The target is a putative quinol monooxygenase from Marinococcus.

Target sequence: MTVTIKAFLQAEPGKEEALRTELKKALAPSRAEAGCIEYVLYESEADDGVFIFSEQWKDEEAVQQHIQTKHYQAYRENTENLVVSREVYKLKPVE

Starting minibinder: KYVLIEIDFKKRRLRLYVFEGKPEEIDEYGAIIFIEVALDPKSEVFRRNLRKMARIVEETIREELRKQ

Co-folded model of the target and the binder:
């Protein structure tokens, strides 16, 4: 069963560019993981400093592998002081 | 469901986790909903997230009790 995740991040005021830079670093290595179906970074056109990861993984094991990678750990460590809030939703389609 | 609220005064974060069942580890990707916000009581972001967390907790309670 695939796993869909939406993660919403809001930058600390004044740290929007730094946050964008760190978030972009996670894109290529995450997309290269065998279990990754989709890994896309969006930024809000209306709210400066709002960023969204849209993720899809083959199964829960793939998600667990992802969070244990060095690139995931680095992204978390390097953005810890750049965000004022982070929200993560694990989702299923409405059918 | 299993709901956990964590206040980390050292990292200055308030966290809400909602899990489908009791978790083996407490981590955000194990939860179906995770919200983390900086502990800044004067911040509108903090106040907004606190209200959102309260609504999530209330709705979760209502939904689970309806199933009984």
């Amino acid at each position: 069963m695939t796993v869909t995740i939406k993660a919403f991040l809001q930058a600390e005021p004044g740290k929007e560019e730094a946050l964008r830079t760190e978030l972009k670093k996670a894109l290529a290595p995450s997309r290269a993981e065998a279990g990754c179906i989709e890994y896309v970074l969006y930024e809000s056109e209306a709210d400066d400093g709002v960023f969204i990861f849209s993720e899809q993984w083959k199964d829960e094991e793939a998600v667990q592998q992802h969070i244990q990678t060095k690139h995931y750990q680095a992204y978390r460590e390097n953005t810890e002081n750049l965000v004022v809030s982070r929200e993560v939703y694990k989702l299923k389609p409405v059918e | 469901k299993y709901v956990l609220i964590e206040i980390d005064f050292k990292k200055r974060r308030l966290r809400l986790y909602v899990f489908e069942g009791k978790p083996e580890e407490i981590d955000e990707y194990g939860a179906i909903i995770f919200i983390e916000v900086a502990l800044d009581p004067k911040s509108e972001v903090f106040r907004r997230n606190l209200r959102k967390m309260a609504r999530i907790v209330e709705e979760t309670i209502r939904e689970e009790l309806r199933k009984q």

Nothing here is measured: every structure and every effect on binding is a model's prediction.

The first design changes the binder's arginine 48 to leucine, in the helix, where the arginine hydrogen-bonds to the target's Gln10. When you put leucine there, predicted affinity falls sharply, and the binder has no convincing placement. Leucine cannot make that bond, but a greasy group at a polar spot could just as well be the trouble. The starting design remains the reference.

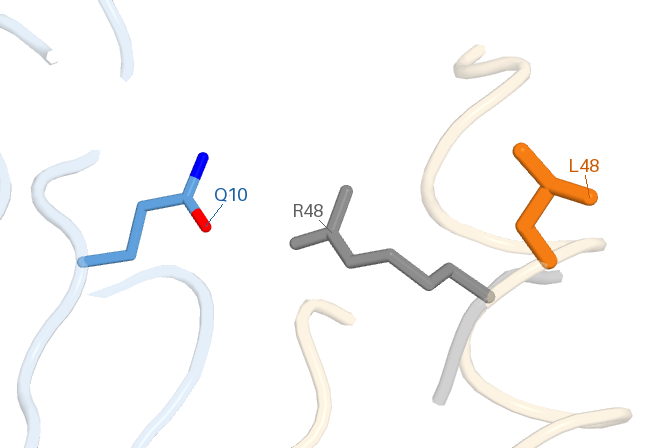
Arginine 48 to leucine near the target's Gln10, overlaid on the earlier pose, with the old side chain gray, the new one orange and target residues blue. Each close-up shows one of several predicted models, with close polar atoms joined by dashes; the text follows the consensus of the predictions, so the two can differ.

Next come alanine 31 to glutamate and glutamate 36 to leucine. Ala31, in a loop, grazes the target's Lys90, while Glu36, in the third strand, pairs backbones with the target's Arg86. This variant may well bind far less tightly than the reference. No reliable complex emerges, and we cannot divide the blame between the mutations.

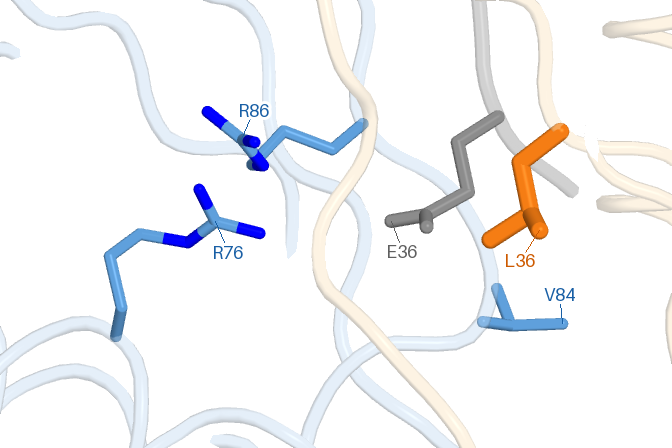
Glutamate 36 to leucine, overlaid on the earlier pose beside the target's Arg76, Val84 and Arg86.

Now glutamate 36 goes to tyrosine alone, at that same pairing with Arg86. With tyrosine in place, the binder is predicted to underperform the reference badly, and its position is uncertain. Tyrosine has the same backbone to offer, so I suspect the side chain: an acid suits the target's nearby Arg76 and Arg86.

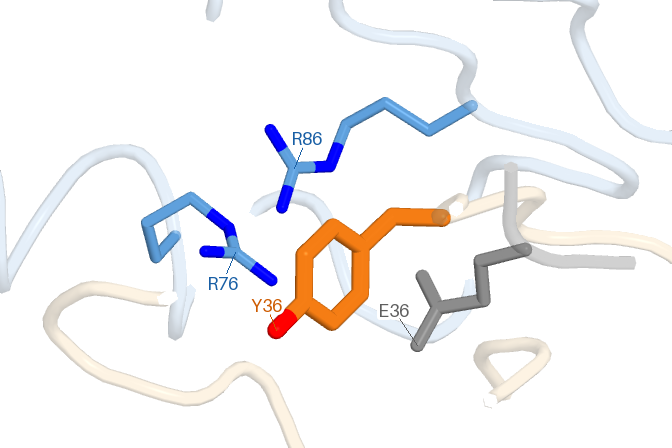
Glutamate 36 to tyrosine, overlaid on the earlier pose beside the target's Arg76 and Arg86.

Then we have tyrosine 29 to leucine, in the loop. The tyrosine lies against the target's Ile5, Glu55, Val63, Ile67, Tyr72 and Val88, hydrogen-bonding to Glu55 and, through its backbone, to Lys90. Here the mutation raises predicted binding. Leucine keeps Val63, Ile67, Tyr72 and the backbone bond, while the binder's Asp27 reaches Ile67 and its Glu36 settles against Arg86 in a salt bridge. A smaller hydrophobe probably seats the loop more comfortably in this largely nonpolar pocket. This becomes the reference.

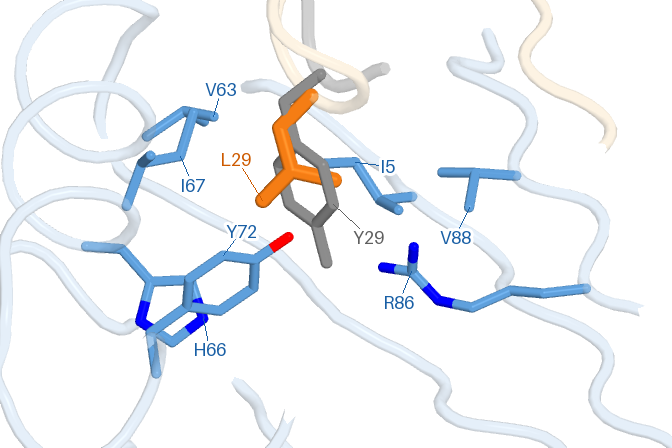
Tyrosine 29 to leucine among the target's Ile5, Val63, Ile67, Tyr72 and Val88.

Nearby, aspartate 27 to serine replaces a loop residue resting on the target's Ile67. Relative to the reference, this makes an equivalent binder in the model. Serine only brushes Gln64 and Ile67, suggesting that the aspartate's contact is worth little at this stage. We keep Asp27.

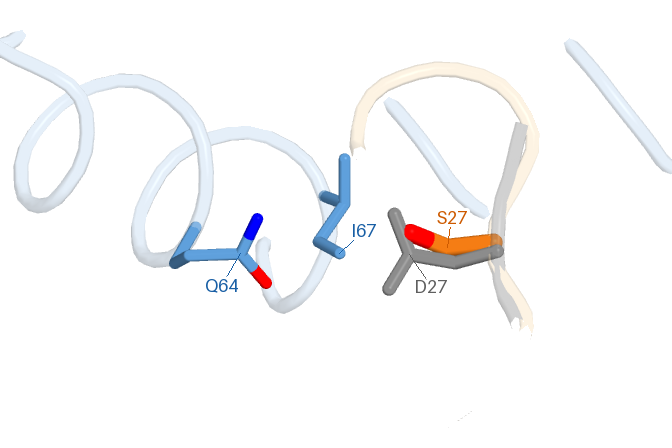
Aspartate 27 to serine near the target's Gln64 and Ile67.

Arginine 13 to methionine is now combined with glutamate 36 to tyrosine. Arg13, on the second strand, hydrogen-bonds to the target backbone at Glu80, Val83 and Val84; Glu36 pairs with Arg86 and forms salt bridges to it and Arg76. When you put both in, computed affinity drops steeply, with no dependable docking. Both polar side chains are gone, but Tyr36 was damaging by itself, so the cost of losing Arg13 is unknown.

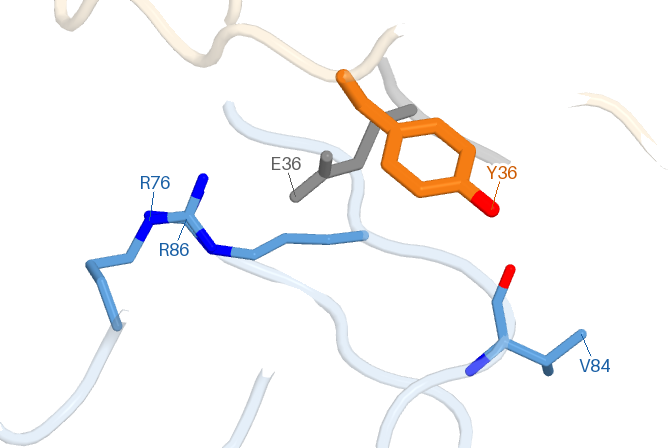
Glutamate 36 to tyrosine, overlaid on the earlier pose with the target's Arg76, Val84 and Arg86.

Phenylalanine 34 to serine alters a third-strand residue that meets the target's Val88 with both backbone and ring. Taken alone, this variant is expected to bind more tightly than the reference. The backbone bond survives and the loop contacts shift: the binder's Glu25 bonds to Gln68, and Asp27 leans on and bonds to Tyr72. The Glu28–Tyr72 bond, Leu29–Val63 contact and Glu36–Arg86 salt bridge go. Removing bulk may let the loop settle against the target's helices. Ser34 joins Leu29 in the reference.

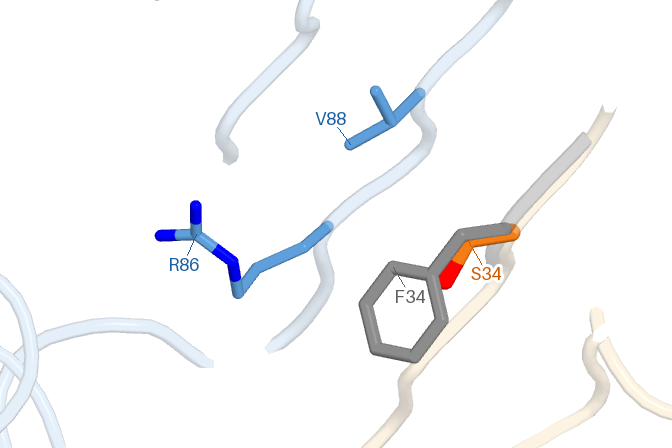
Phenylalanine 34 to serine beside the target's Arg86 and Val88.

Isoleucine 32 to valine trims a residue in the same strand whose backbone pairs with the target's Lys90. With valine in place, the modelled binder underperforms the reference. The pairing holds and Glu28 regains Tyr72, but the binder's Glu25, Asp27 and Glu36 lose contacts with Gln68, Tyr72 and Arg86, respectively. Nothing at position 32 itself explains the decline.

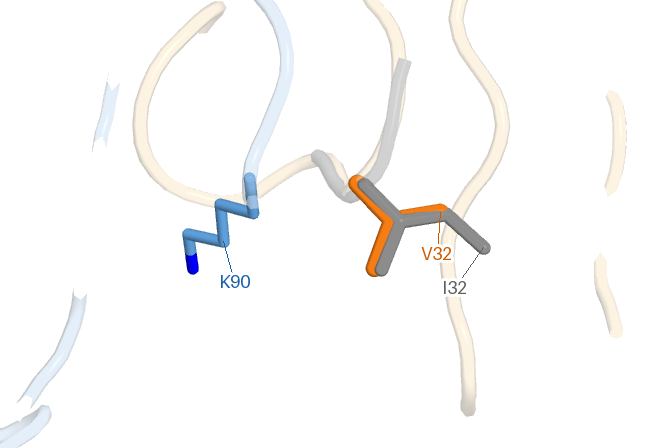
Isoleucine 32 to valine next to the target's Lys90.

Serine 34 to isoleucine changes a residue that holds the target's Val88 through the backbone only. Here the mutation lowers predicted binding. Isoleucine adds side-chain contact with Val88, yet the binder's Lys11, Glu25 and Asp27 lose contacts with Glu80, Gln68 and Ile67, and its Arg15 comes close to the like-charged Arg76. Bulk here seems to buy local packing at the expense of the wider fit.

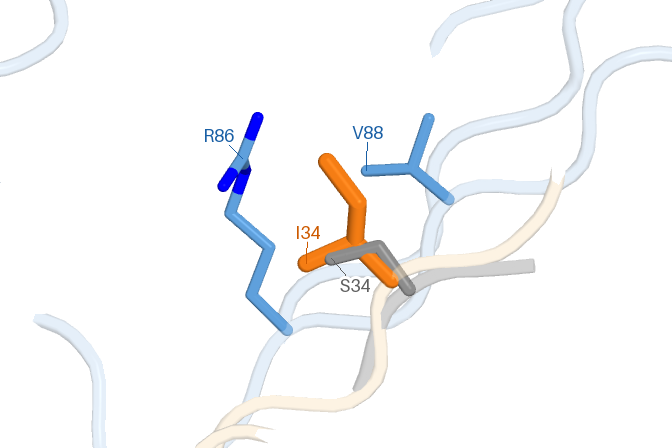
Serine 34 to isoleucine beside the target's Arg86 and Val88.

In the helix, valine 45 to serine comes with asparagine 49 to aspartate. Val45 sits against the target's Val84, and Asn49 lightly touches Ser85. Relative to the reference, the pair makes a much poorer binder in the prediction. Ser45 hardly reaches Val84, Asp49 puts negative charge beside the target's Glu87, and the loop loses its bonds to Gln68 and Tyr72 from Glu25 and Asp27. Lost packing, repulsion or both could be responsible.

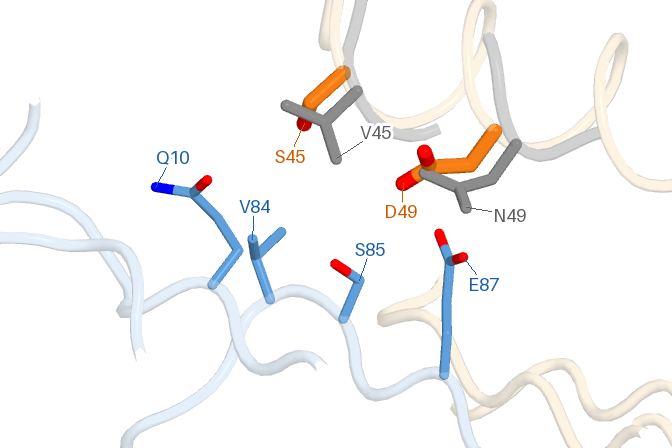
Valine 45 to serine and asparagine 49 to aspartate, with the target's Gln10, Val84, Ser85 and Glu87.

Another design combines glycine 30 to alanine with asparagine 49 to glutamine. The loop glycine makes a backbone bond to the target's Lys90, and Asn49 just reaches Ser85. When you put these in, predicted affinity rises. Ala30 gives up that bond and only skims Glu60, Gln64, Ile67 and Lys90, and the binder's Val37 leaves Ser85, but Gln49 hydrogen-bonds to Ser85 and Glu87. The longer amide is an attractive explanation, though alanine might also steady the loop, and neither is tested alone. Both enter the reference.

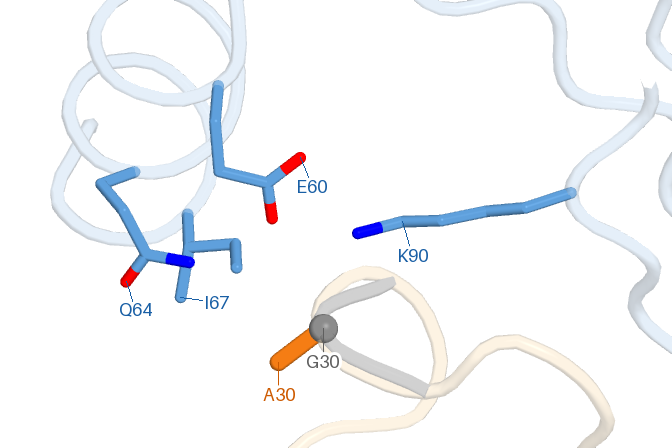
Glycine 30 to alanine near the target's Glu60, Gln64, Ile67 and Lys90.

Alanine 31 to arginine changes the neighboring loop residue, which grazes the target's Lys90. Taken alone, this variant is expected to bind far less tightly than the reference. Arginine makes no better contact, while Glu25 loses Gln68 and Asp27 loses Ile67 and its bond to Tyr72. A long, charged side chain may disturb the loop's shape.

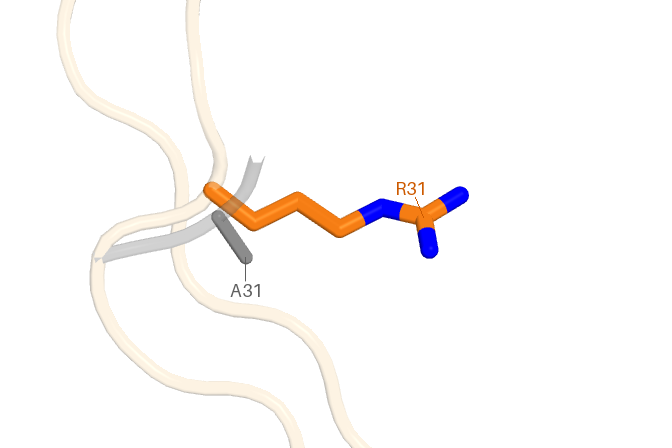
Alanine 31 to arginine, with no target residue near enough to be drawn.

Serine 34 to tyrosine returns to the backbone pairing with the target's Val88. With tyrosine in place, the binder underperforms the reference in the model. The ring lies against Arg86 and Val88, and Glu36 recovers its Arg86 salt bridge, but Asp27 loses one to Arg76. Phenylalanine, isoleucine and tyrosine all trail serine, which suggests that this position needs to stay small.

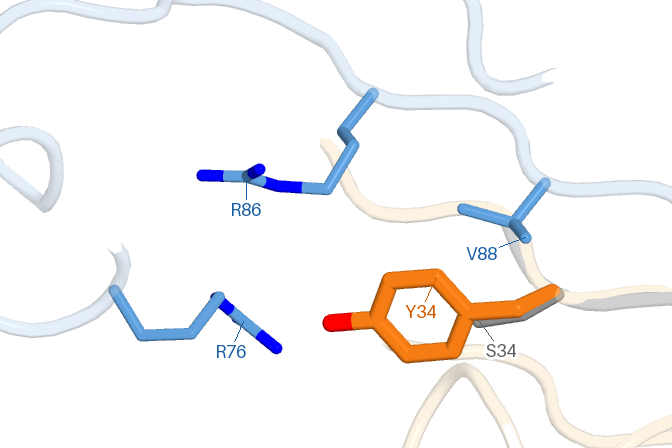
Serine 34 to tyrosine with the target's Arg76, Arg86 and Val88.

Glutamate 28 to threonine is paired with isoleucine 35 to glutamate. Glu28, in the loop, touches the target's Val88 and forms salt bridges with Arg76 and Arg86; Ile35, in the strand, rests on Glu87. Here the mutations lower computed binding drastically, leaving no trustworthy arrangement. One removes an acid from a basic patch and the other sets an acid beside an acid, so either could be at fault.

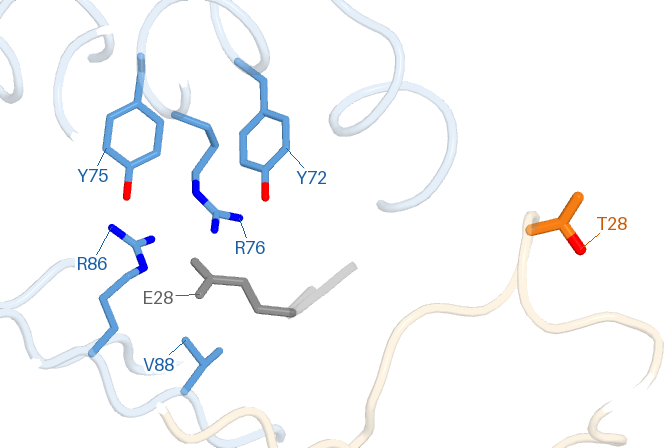
Glutamate 28 to threonine, overlaid on the earlier pose near the target's Tyr72, Arg76, Arg86 and Val88.

Arginine 48 to threonine revisits the helix residue bonded to the target's Gln10. Relative to the reference, this gives a predicted binder of about equal strength. Threonine makes no lasting target contact, so the bond looks dispensable here. The earlier result may reflect leucine itself or the less favorable starting background. We keep Arg48.

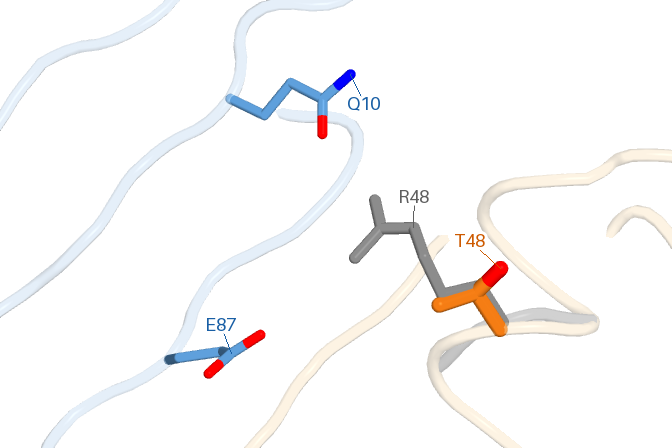
Arginine 48 to threonine with the target's Gln10 and Glu87.

Isoleucine 32 to valine now comes with alanine 54 to leucine. Ile32 pairs backbones with the target's Lys90, while Ala54, in the helix, makes no consistent target contact. When you put both in, modelled affinity holds. The pairing persists and Leu54 stays off the interface. The contacts do not show whether Leu54 or the updated reference offsets valine's earlier cost, and neither mutation is kept.

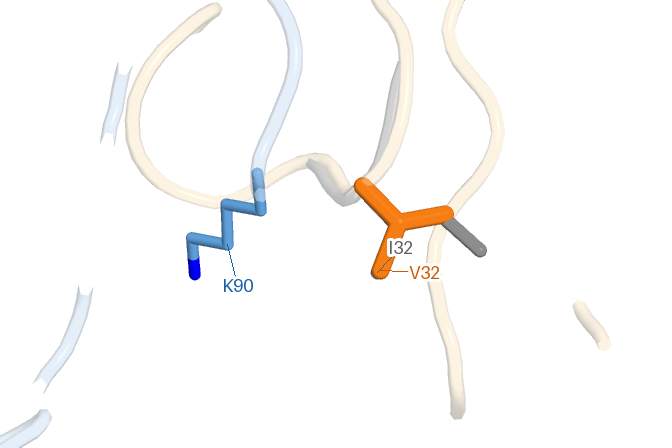
Isoleucine 32 to valine beside the target's Lys90.

Alanine 30 to phenylalanine replaces the loop residue skimming the target's Glu60, Gln64, Ile67 and Lys90. Taken alone, this variant is predicted to bind less tightly than the reference. Phe30 lies against Val63, Gln64 and Ile67 and restores the backbone bond to Lys90, and Leu29 regains Val63, but Asp27 loses its Arg76 salt bridge. The ring may shift the loop enough to outweigh the added packing.

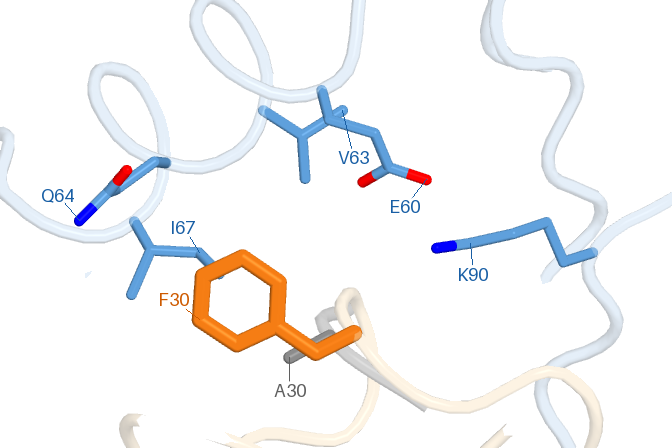
Alanine 30 to phenylalanine among the target's Glu60, Val63, Gln64, Ile67 and Lys90.

The best design therefore carries tyrosine 29 to leucine, glycine 30 to alanine, phenylalanine 34 to serine and asparagine 49 to glutamine. It is predicted to bind far better than the start, with a confidently modelled interface.

Final sequence: KYVLIEIDFKKRRLRLYVFEGKPEEIDELAAIISIEVALDPKSEVFRRQLRKMARIVEETIREELRKQ

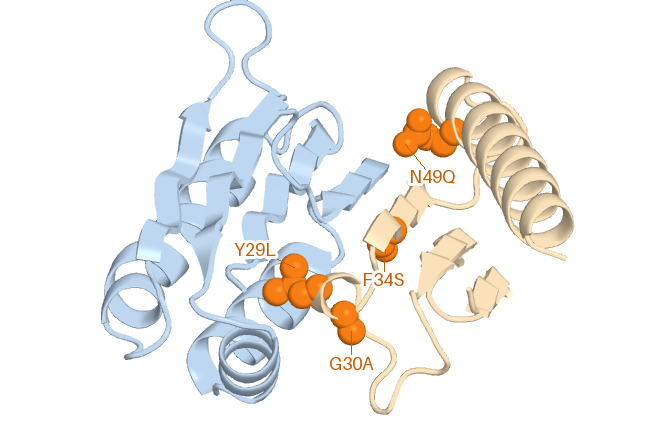
The final complex, with the target pale blue, the binder pale orange and the side chains that differ from the start as orange spheres.

For this target, the predictions favor a strand running alongside its own, with binder residues 32, 34, 36 and 38 bonding backbone to backbone with Lys90, Val88, Arg86 and Val84. Binder position 34 does best small, and the hydrophobic Ile33 and Ile35 cover the target's Tyr89 and Glu87. In the preceding loop, the model prefers leucine to tyrosine at 29, facing the target's Ile5, Ile67 and Tyr72, with small residues at 30 and 31.

The favored design also matches charge. Its Asp27, Glu28 and Glu36 face the basic patch of Arg76 and Arg86, with the clearest evidence for Glu36, while Lys11 and Lys52 meet the target's Glu80 and Glu87. The binder's Glu25 bonds to Gln68, Arg13 holds the target backbone at Glu80 and Val83, Val45 covers Val84, and the neutral amide of Gln49 reaches Ser85 and Glu87, though none of these is tested alone.

The predictions argue against bulk at binder positions 30, 31 and 34, leucine at 48, loss of the acid at 36 and, more tentatively, new acids near the target's Glu87. Extra packing at one residue repeatedly comes with poorer predicted binding when the loop gives up polar contacts with the target's helices.